# Side-chain changes at the interface of a minibinder and a CapF domain protein

The target is a capsular polysaccharide assembling protein CapF C-terminal domain-containing protein from Gammaproteobacteria, possibly one domain of it: MITIREFNDIGYDDRGETKSFAIKDYGQFVYLTRKKGSWCGNSYHRGINEGTRLKTFILLQGEVVVHCRHVDSSSIESIRVVAPSIIEIKPFVVHNMHMESDVMILENNSISDIQEDVIREKV

The starting design is an 89-residue helical minibinder: QRAPTDAELDEEMFVVLMAINYALEGDDIEPQRPTLTARVRRLARALKAAGNPKLFKSFARTVLQMAKNVSDPKQRRVLLKLYRTILAQ

Co-folded model of the target and the binder:
């Protein structure tokens, strides 16, 4: 249902660490901050748009629990994710996130996606 | 103040639609309704004033489709009210 990928290490010095990740979509990005205890999501995608074929969140800081199920199932899976991480969610996976800390997240999004391929449904 | 360009209006449409999108993820959209309504009205007026019927229709259609894509009746009622606010401009 979902894949969690780590950032690649580049280096470390007195100022801190440097890591990389790659995204293929050059479109618009949304920067999210959410307080500890918040919920977000409760949606799925059919994968009909380039941006929804593999829904991707980049967790920049903090910790979340991702809850997910297939649209035709009542079996819920839960995965704890710690920053920095990439969260990839397959089509037809209903998902939400509980913020276990204050978090910072990047998400690419588009008008076409929210018009055509964001279906709201509780996990 | 100069009239906004088509690119500036397109950018504002993205911003307003994303504000609605992320408000839907919260527990209750109702506290945000006055702010969302004001933003929707202002953009719809700007699109009408600019004479851009394609963007105006796209804006209205997107909000209507968002209303069709939610299962919560409260969220649907708010989105339909936003849609009617756009059309009333």
């Amino acid at each position: 249902m979902i894949t969690i990928r780590e950032f690649n290490d580049i280096g470390y010095d007195d100022r801190g660490e440097t890591k990389s990740f790659a995204i293929k979509d050059y479109g618009q990005f949304v920067y999210l901050t959410r307080k500890k205890g918040s919920w977000c999501g409760n949606s799925y995608h059919r994968g009909i748009n380039e941006g929804t074929r593999l829904k991707t969140f980049i967790l920049l800081q903090g910790e979340v629990v991702v809850h997910c199920r297939h649209v035709d199932s009542s079996s819920i899976e839960s995965i704890r994710v710690v920053a920095p991480s990439i969260i990839e969610i397959k089509p037809f996976v209903v998902h939400n996130m509980h913020m276990e800390s204050d978090v910072m997240i990047l998400e690419n999004n588009s008008i076409s996606d929210i018009q055509e391929d964001v279906i709201r449904e509780k996990v | 103040q100069r009239a906004p360009t088509d690119a500036e209006l397109d950018e504002e449409m993205f911003v307003v639609l994303m504000a609605i999108n992320y408000a839907l993820e919260g527990d209750d959209i109702e506290p945000q309704r006055p702010t969302l309504t004001a933003r929707v009205r202002r953009l719809a007026r700007a699109l009408k004033a600019a004479g851009n019927p394609k963007l105006f229709k796209s804006f209205a259609r997107t909000v209507l489709q968002m209303a069709k894509n939610v299962s919560d009746p409260k969220q649907r009622r708010v989105l339909l009210k936003l849609y009617r606010t756009i059309l009333a401009q």

The site combines a strand surface bearing target Val30, Leu32 and Glu107, a short helix bearing Ile111, Ile114 and Gln115, and a loop bearing Arg120. Binder helix 1 reaches all three regions, while helix 3 lies against the target helix and loop. All structures and effects on binding described here are predicted by computation, and none has been measured experimentally. Each round edits the current lead, the best design up to that point.

## Helix 1 and the strand surface

In round 1, N21S with E25Q scores below the starting design. Binder Asn21 originally rests on target Ile114 and hydrogen-bonds to Arg120, whereas the shorter serine only grazes them. Neutralizing binder Glu25 also removes a salt bridge to target Arg120, so a looser hold on that arginine may explain the result.

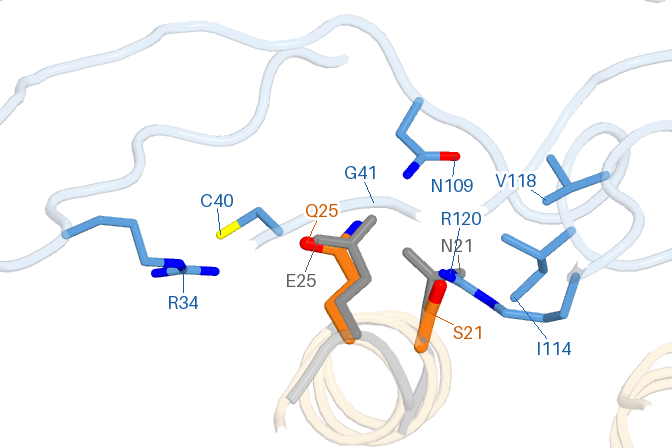
Edits E25Q and N21S near target Gly41, Ile114 and Arg120, with old side chains in gray, new ones in orange and target residues in blue. Each close-up shows one of several predicted models, with close polar atoms joined by dashes; the text counts only contacts that most of the models share.

Round 2 pairs F14I with Q65Y and gives a predicted loss. Binder Ile14 still meets target Ile111 but cannot reach Gln28 as the phenyl ring does. Binder Tyr65 adds hydrogen bonds to the target backbone at Glu116, Asp117 and Val118, while bonding to target Gln115 shifts from binder Asn69 to Ser58 and Thr62. Extra hydrogen bonds evidently do not guarantee a better design.

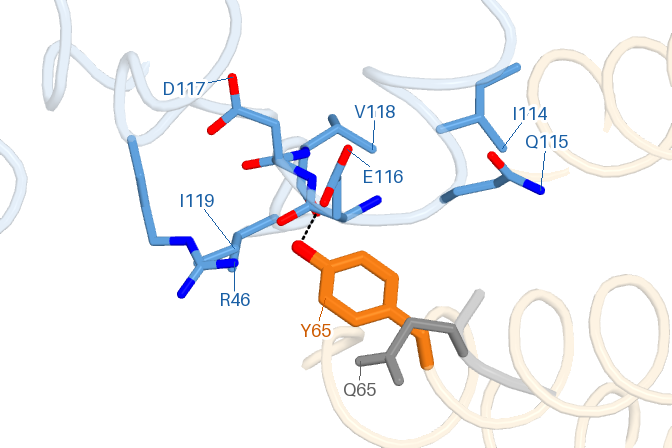
Edit Q65Y beside target Gln115, Glu116, Asp117 and Val118.

With F14W and E25I, round 3 scores far below the current lead. The binder cannot be placed reliably, so its new contacts are unknown. Tryptophan may be too bulky for the space by target Gln28 and Ile111, and isoleucine cannot pair with the charge of target Arg120.

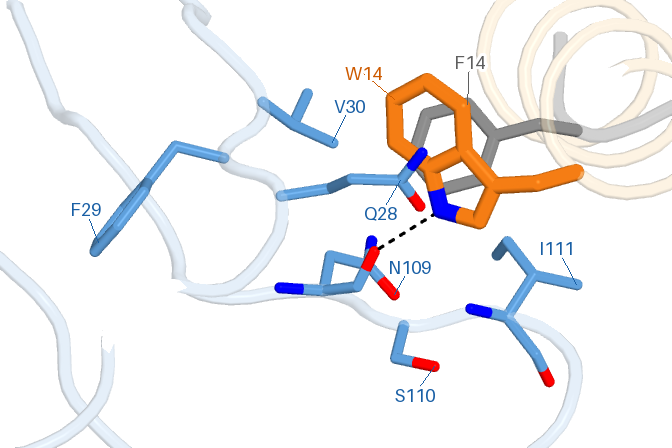
Edit F14W near target Gln28, Val30 and Ile111.

Round 4 introduces L17E and Y22F, and the predicted loss is large. Again no dependable arrangement emerges, leaving only the old contacts as a guide. Binder Leu17 lies on target Ile111, where a carboxylate would probably be costly to bury. Binder Tyr22 hydrogen-bonds to target Glu107 and Asn109, and phenylalanine lacks the hydroxyl for that role.

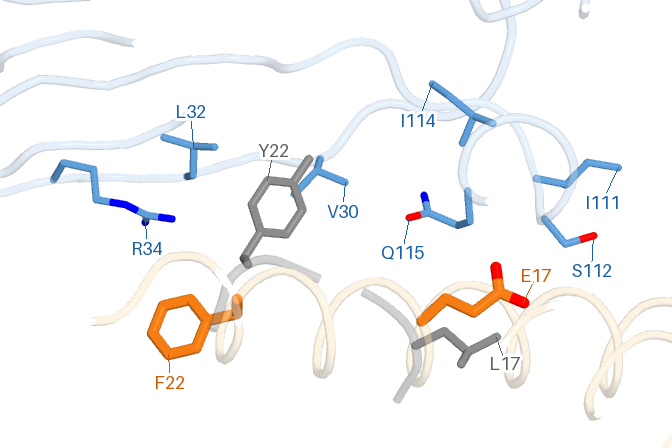
Edits Y22F and L17E with target Val30, Leu32, Ile111 and Ile114.

Y22L and E25I, in round 5, score far below the current lead, and the binding geometry is uncertain. Leucine gives up both the hydroxyl and the ring that covers target Val30 and Leu32. Both replacements of binder Tyr22 thus accompany large predicted losses, which suggests that it matters, although neither is tested alone.

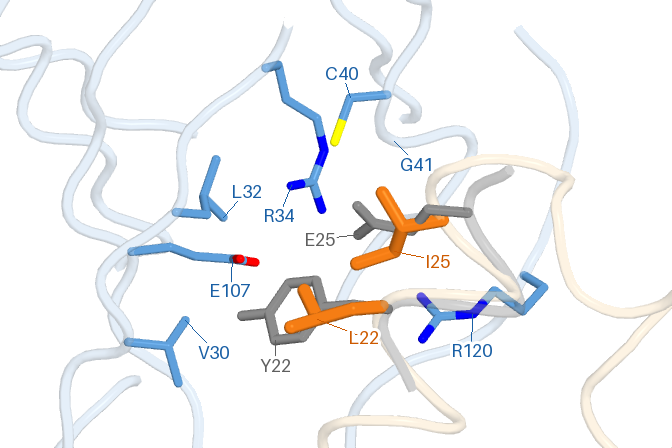
Edits E25I and Y22L near target Val30, Leu32, Glu107 and Arg120.

## The periphery and the contacts around helix 3

Round 6 makes A3R and R76K and scores about level with the starting design, which remains the current lead. Neither binder position, one in the N-terminal loop and the other in helix 4, touches the target consistently before or after the edit.

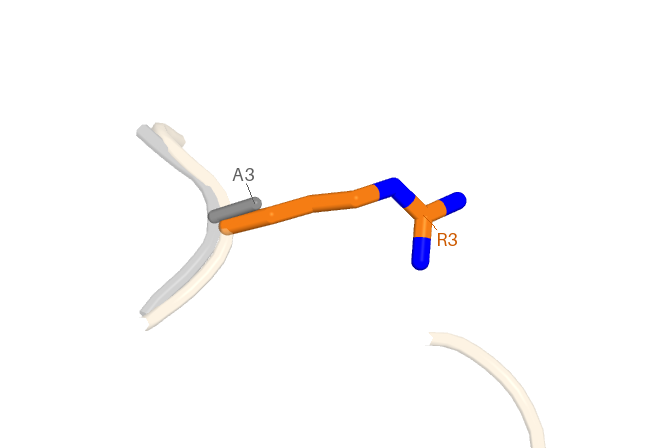
Edit A3R, with no target residue close enough to be drawn.

In round 7, M13L with Q65M brings a predicted gain and becomes the current lead. Binder Leu13 keeps the contact with target Ile111, and binder Met65 keeps that with target Gln115. Nearby, binder Thr62 now also settles against target Ile114. Since the edited residues retain their partners, a better nonpolar fit is a plausible cause, but neither edit can be credited alone.

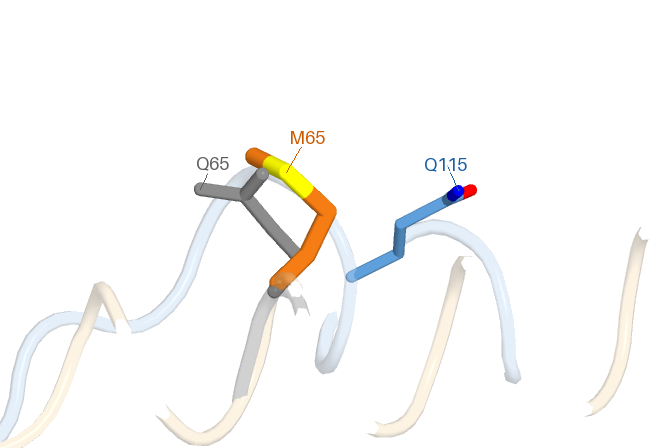
Edit Q65M beside target Gln115.

Round 8 adds S58T and V70T, which together score above the current lead and are carried forward. Binder Thr58 brushes target Ile111 and Gln115, where serine has no lasting contact, and Thr70 in the binder loop stays against target Arg120. New hydrogen bonds join binder Thr62 to target Gln115, and the backbone of binder Ser71 to that of target Arg120. The threonines may therefore act indirectly, by positioning their neighbors.

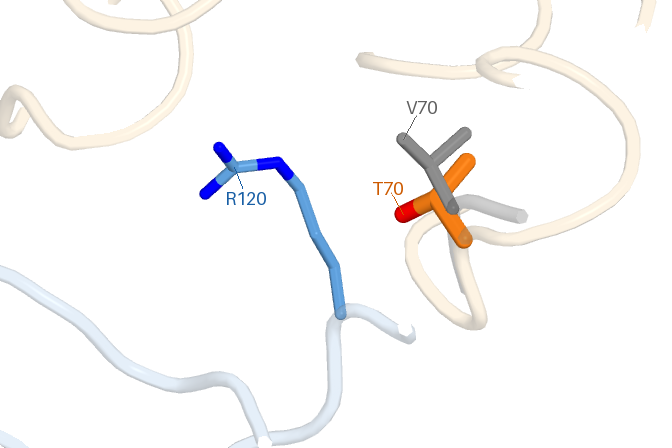
Edit V70T beside target Arg120.

## The face against target Ile111 and Ile114

N21Q and T62H produce a large predicted loss in round 9. Binder Gln21 hydrogen-bonds to target Gln115 and Arg120 but leaves Ile114. Binder His62 meets target Ile111, giving up the threonine's contacts with Ile114 and Gln115, including its hydrogen bond. Both replacements are larger, and the space around target Ile114 may not accommodate them.

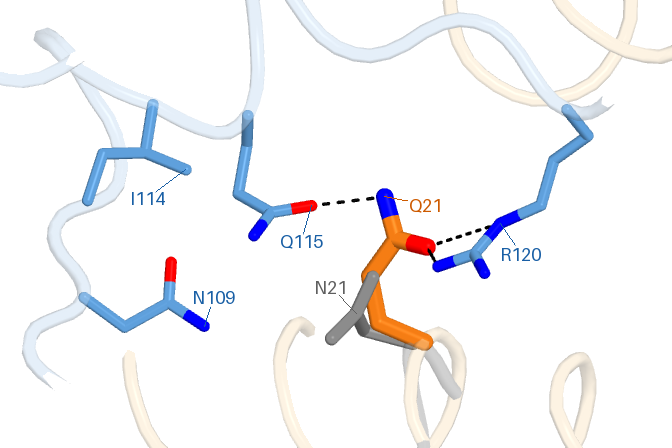
Edit N21Q among target Asn109, Ile114, Gln115 and Arg120.

Round 10, with L13V and F14Q, scores below the current lead. The shorter binder Val13 loses steady contact with target Ile111, while binder Gln14 touches that isoleucine but not target Gln28. Although binder Met18 now reaches target Ile111, the edits probably leave this hydrophobic residue less well covered.

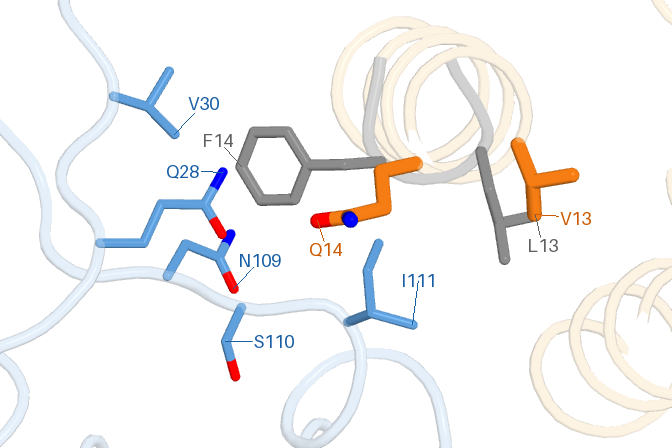
Edits F14Q and L13V near target Gln28 and Ile111.

For F14I with T62F, in round 11, the outcome is a large predicted loss. Binder Ile14 again misses target Gln28. Binder Phe62 lies against target Ile111 and Gln115, without the Ile114 contact or the hydrogen bond to Gln115. Along helix 1, binder Leu13 parts from target Ile111 and binder Met18 from target Asn109. Taken with round 9, this suggests that a ring at binder position 62 disturbs the surrounding fit.

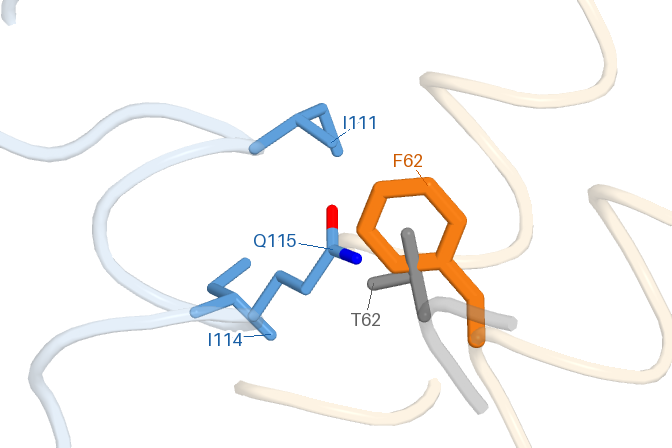
Edit T62F with target Ile111, Ile114 and Gln115.

Round 12 combines N21K with A38R and scores below the current lead. Binder Lys21 stays on target Ile114 and forms a salt bridge with Glu107, but it loses the hydrogen bonds to Arg120 and approaches the positive charge of target Lys55. These costs may outweigh the new ion pair. Binder position 38, in helix 2, makes no sustained target contact in either form.

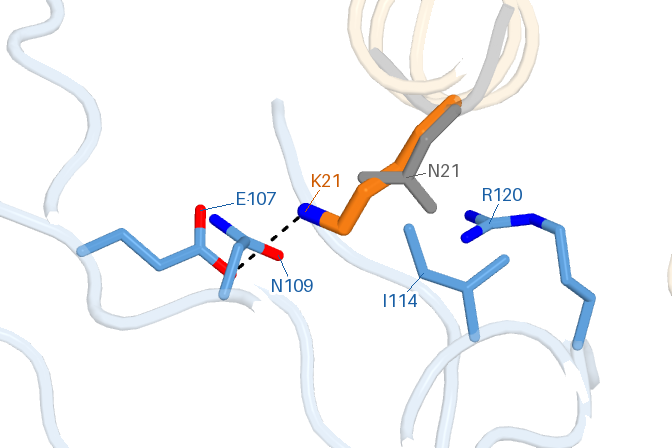
Edit N21K among target Glu107, Asn109, Ile114 and Arg120.

L17S and E25A give a predicted loss in round 13. Binder Ser17 only skims target Ile111 and Ile114, so reduced hydrophobic packing is a likely contributor. In the current lead, binder Glu25 no longer pairs with target Arg120 and sits near the like charge of target Glu107. Alanine removes that charge and makes a backbone hydrogen bond to target Gly41, but binder Leu24 loses touch with target Arg120.

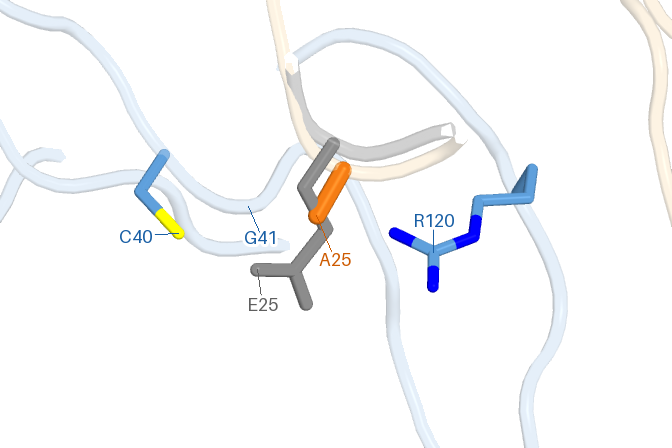
Edit E25A near target Cys40, Gly41 and Arg120.

## Target Arg120 and the rim of the site

In round 14, Q75E with T85V scores above the current lead and replaces it. Binder Gln75, in helix 4, hardly reaches target Arg120, whereas the similarly sized glutamate lies against it and forms a salt bridge. Binder Asn21 gives up a hydrogen bond to the same arginine. Since binder position 85 has no steady target contact, the ion pair is the likelier explanation, although Val85 could also contribute.

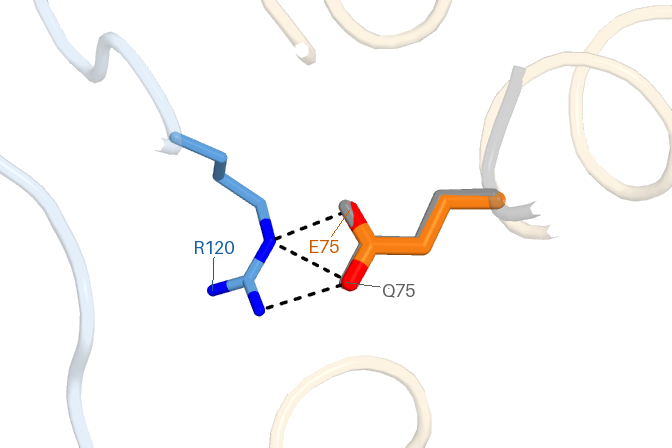
Edit Q75E beside target Arg120.

Round 15 tries F14V with E25Y and yields a large predicted loss. Binder Tyr25 rests on target Cys40 and Gly41, which the glutamate by now only grazes. However, binder Val14 falls short of target Gln28, and binder Leu13, Met18 and Arg61 lose their respective contacts with target Ile111, Asn109 and Gln115. The added packing at the rim apparently does not compensate.

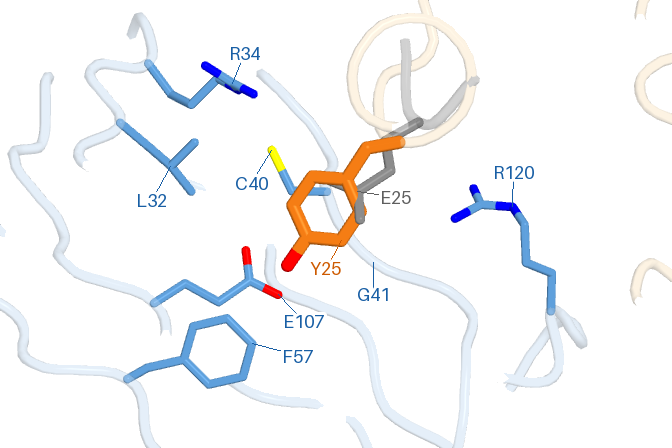
Edit E25Y near target Cys40, Gly41, Glu107 and Arg120.

E25A and M65Y, in round 16, score far below the current lead. As before, binder Ala25 bonds to the backbone of target Gly41, and binder Tyr65 to that of target Glu116, Asp117 and Val118. Binder Arg61 leaves target Gln115, and binder Ser71 loses a hydrogen bond to the backbone of target Arg120. These contacts do not readily explain the size of the drop.

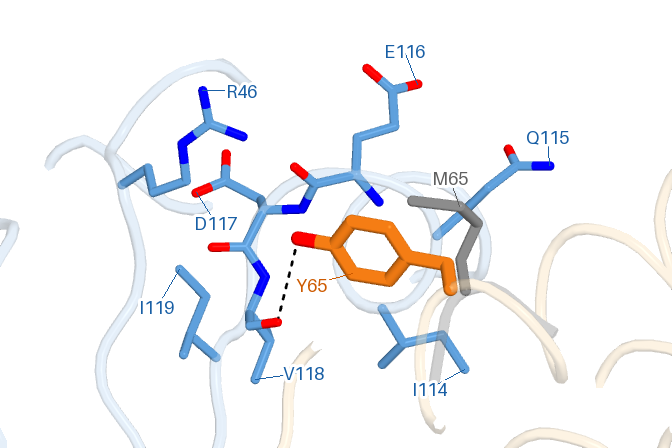
Edit M65Y alongside target Ile114, Gln115, Glu116, Asp117 and Val118.

Round 17 makes M65L and E75Q, for a predicted loss. Binder Leu65 still touches target Gln115, though binder Arg61 no longer does. Restoring binder Gln75 removes the salt bridge to target Arg120, even as binder Asn21 and Asn69 recover hydrogen bonds to the target. This is consistent with a role for the charge, without isolating it.

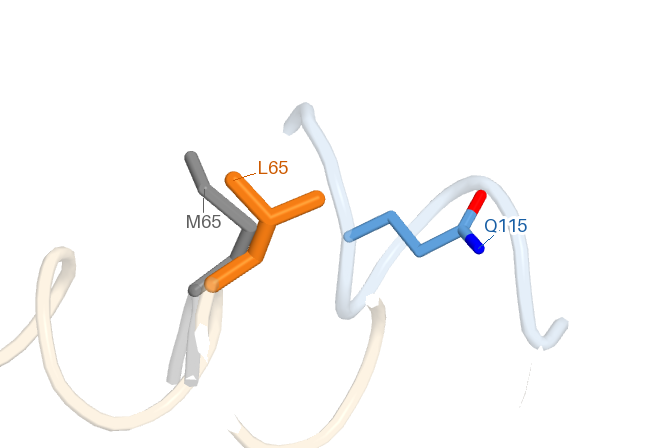
Edit M65L beside target Gln115.

With L24Q and E75F, round 18 scores below the current lead. Binder Gln24 keeps the leucine's contact with target Arg120, but binder Phe75 finds no regular partner on the target. The arginine instead pairs with binder Glu25 and hydrogen-bonds to binder Asn21, which seems an incomplete substitute.

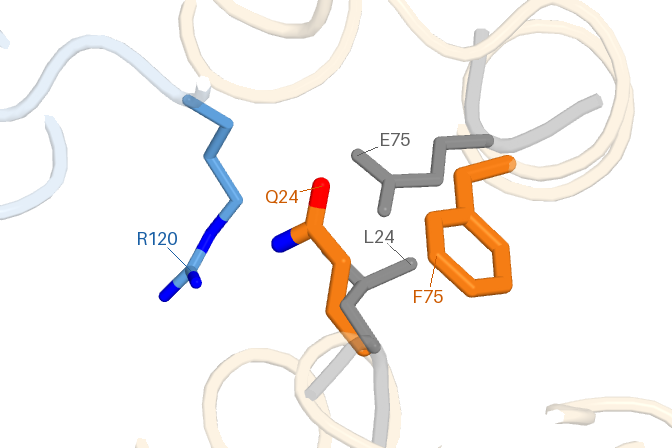
Edits L24Q and E75F with target Arg120.

## The interface as a whole

The best design overall comes from round 14. It carries M13L, S58T, Q65M, V70T, Q75E and T85V, scores far above the starting design, and has a confidently predicted interface.

Its sequence is: QRAPTDAELDEELFVVLMAINYALEGDDIEPQRPTLTARVRRLARALKAAGNPKLFKTFARTVLMMAKNTSDPKERRVLLKLYRVILAQ

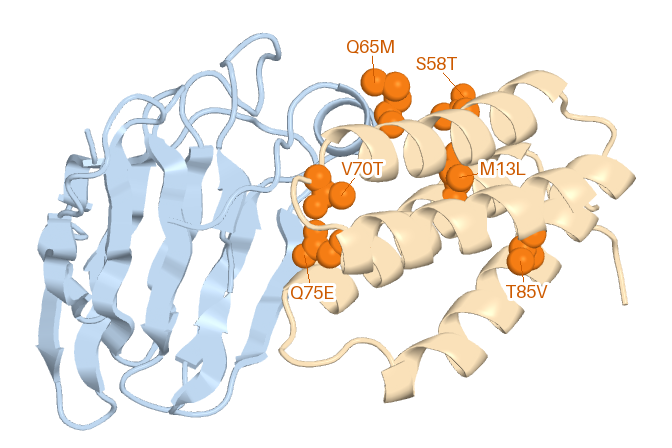
The final complex, with the target in pale blue, the binder in pale orange and side chains that differ from the start as orange spheres.

Because every round changes two residues, the preferences of single positions are inferences. The predictions favor nonpolar cover for the target helix, with binder Leu13, Phe14 and Leu17 around target Ile111, and binder Met18 and Met66 on target Ile114. On the strands they favor binder Tyr22, whose ring covers target Val30 and Leu32 while its hydroxyl can bond to Glu107 and Asn109. Compact polar residues, binder Asn21 and Thr62, suit the space beside target Ile114, and binder Met65 suits the edge at target Gln115. Around target Arg120, the preferred arrangement combines backbone hydrogen bonds from binder Asn69 and Ser71, packing from Leu24 and a negative charge at position 75. Threonines at binder positions 58 and 70 may support these contacts.

The predictions disfavor designs that shrink the binder's hydrophobic side chains at positions 14 and 17 or make them polar, as well as those with valine at 13, tryptophan at 14, a ring at 62 or tyrosine at 65. Every tested replacement of binder Asn21, Tyr22, Glu25 or Glu75 also accompanies a predicted loss, although the final contacts give little reason for Glu25 to matter. New hydrogen bonds at the rim are best not sought at the expense of close packing on the target helix.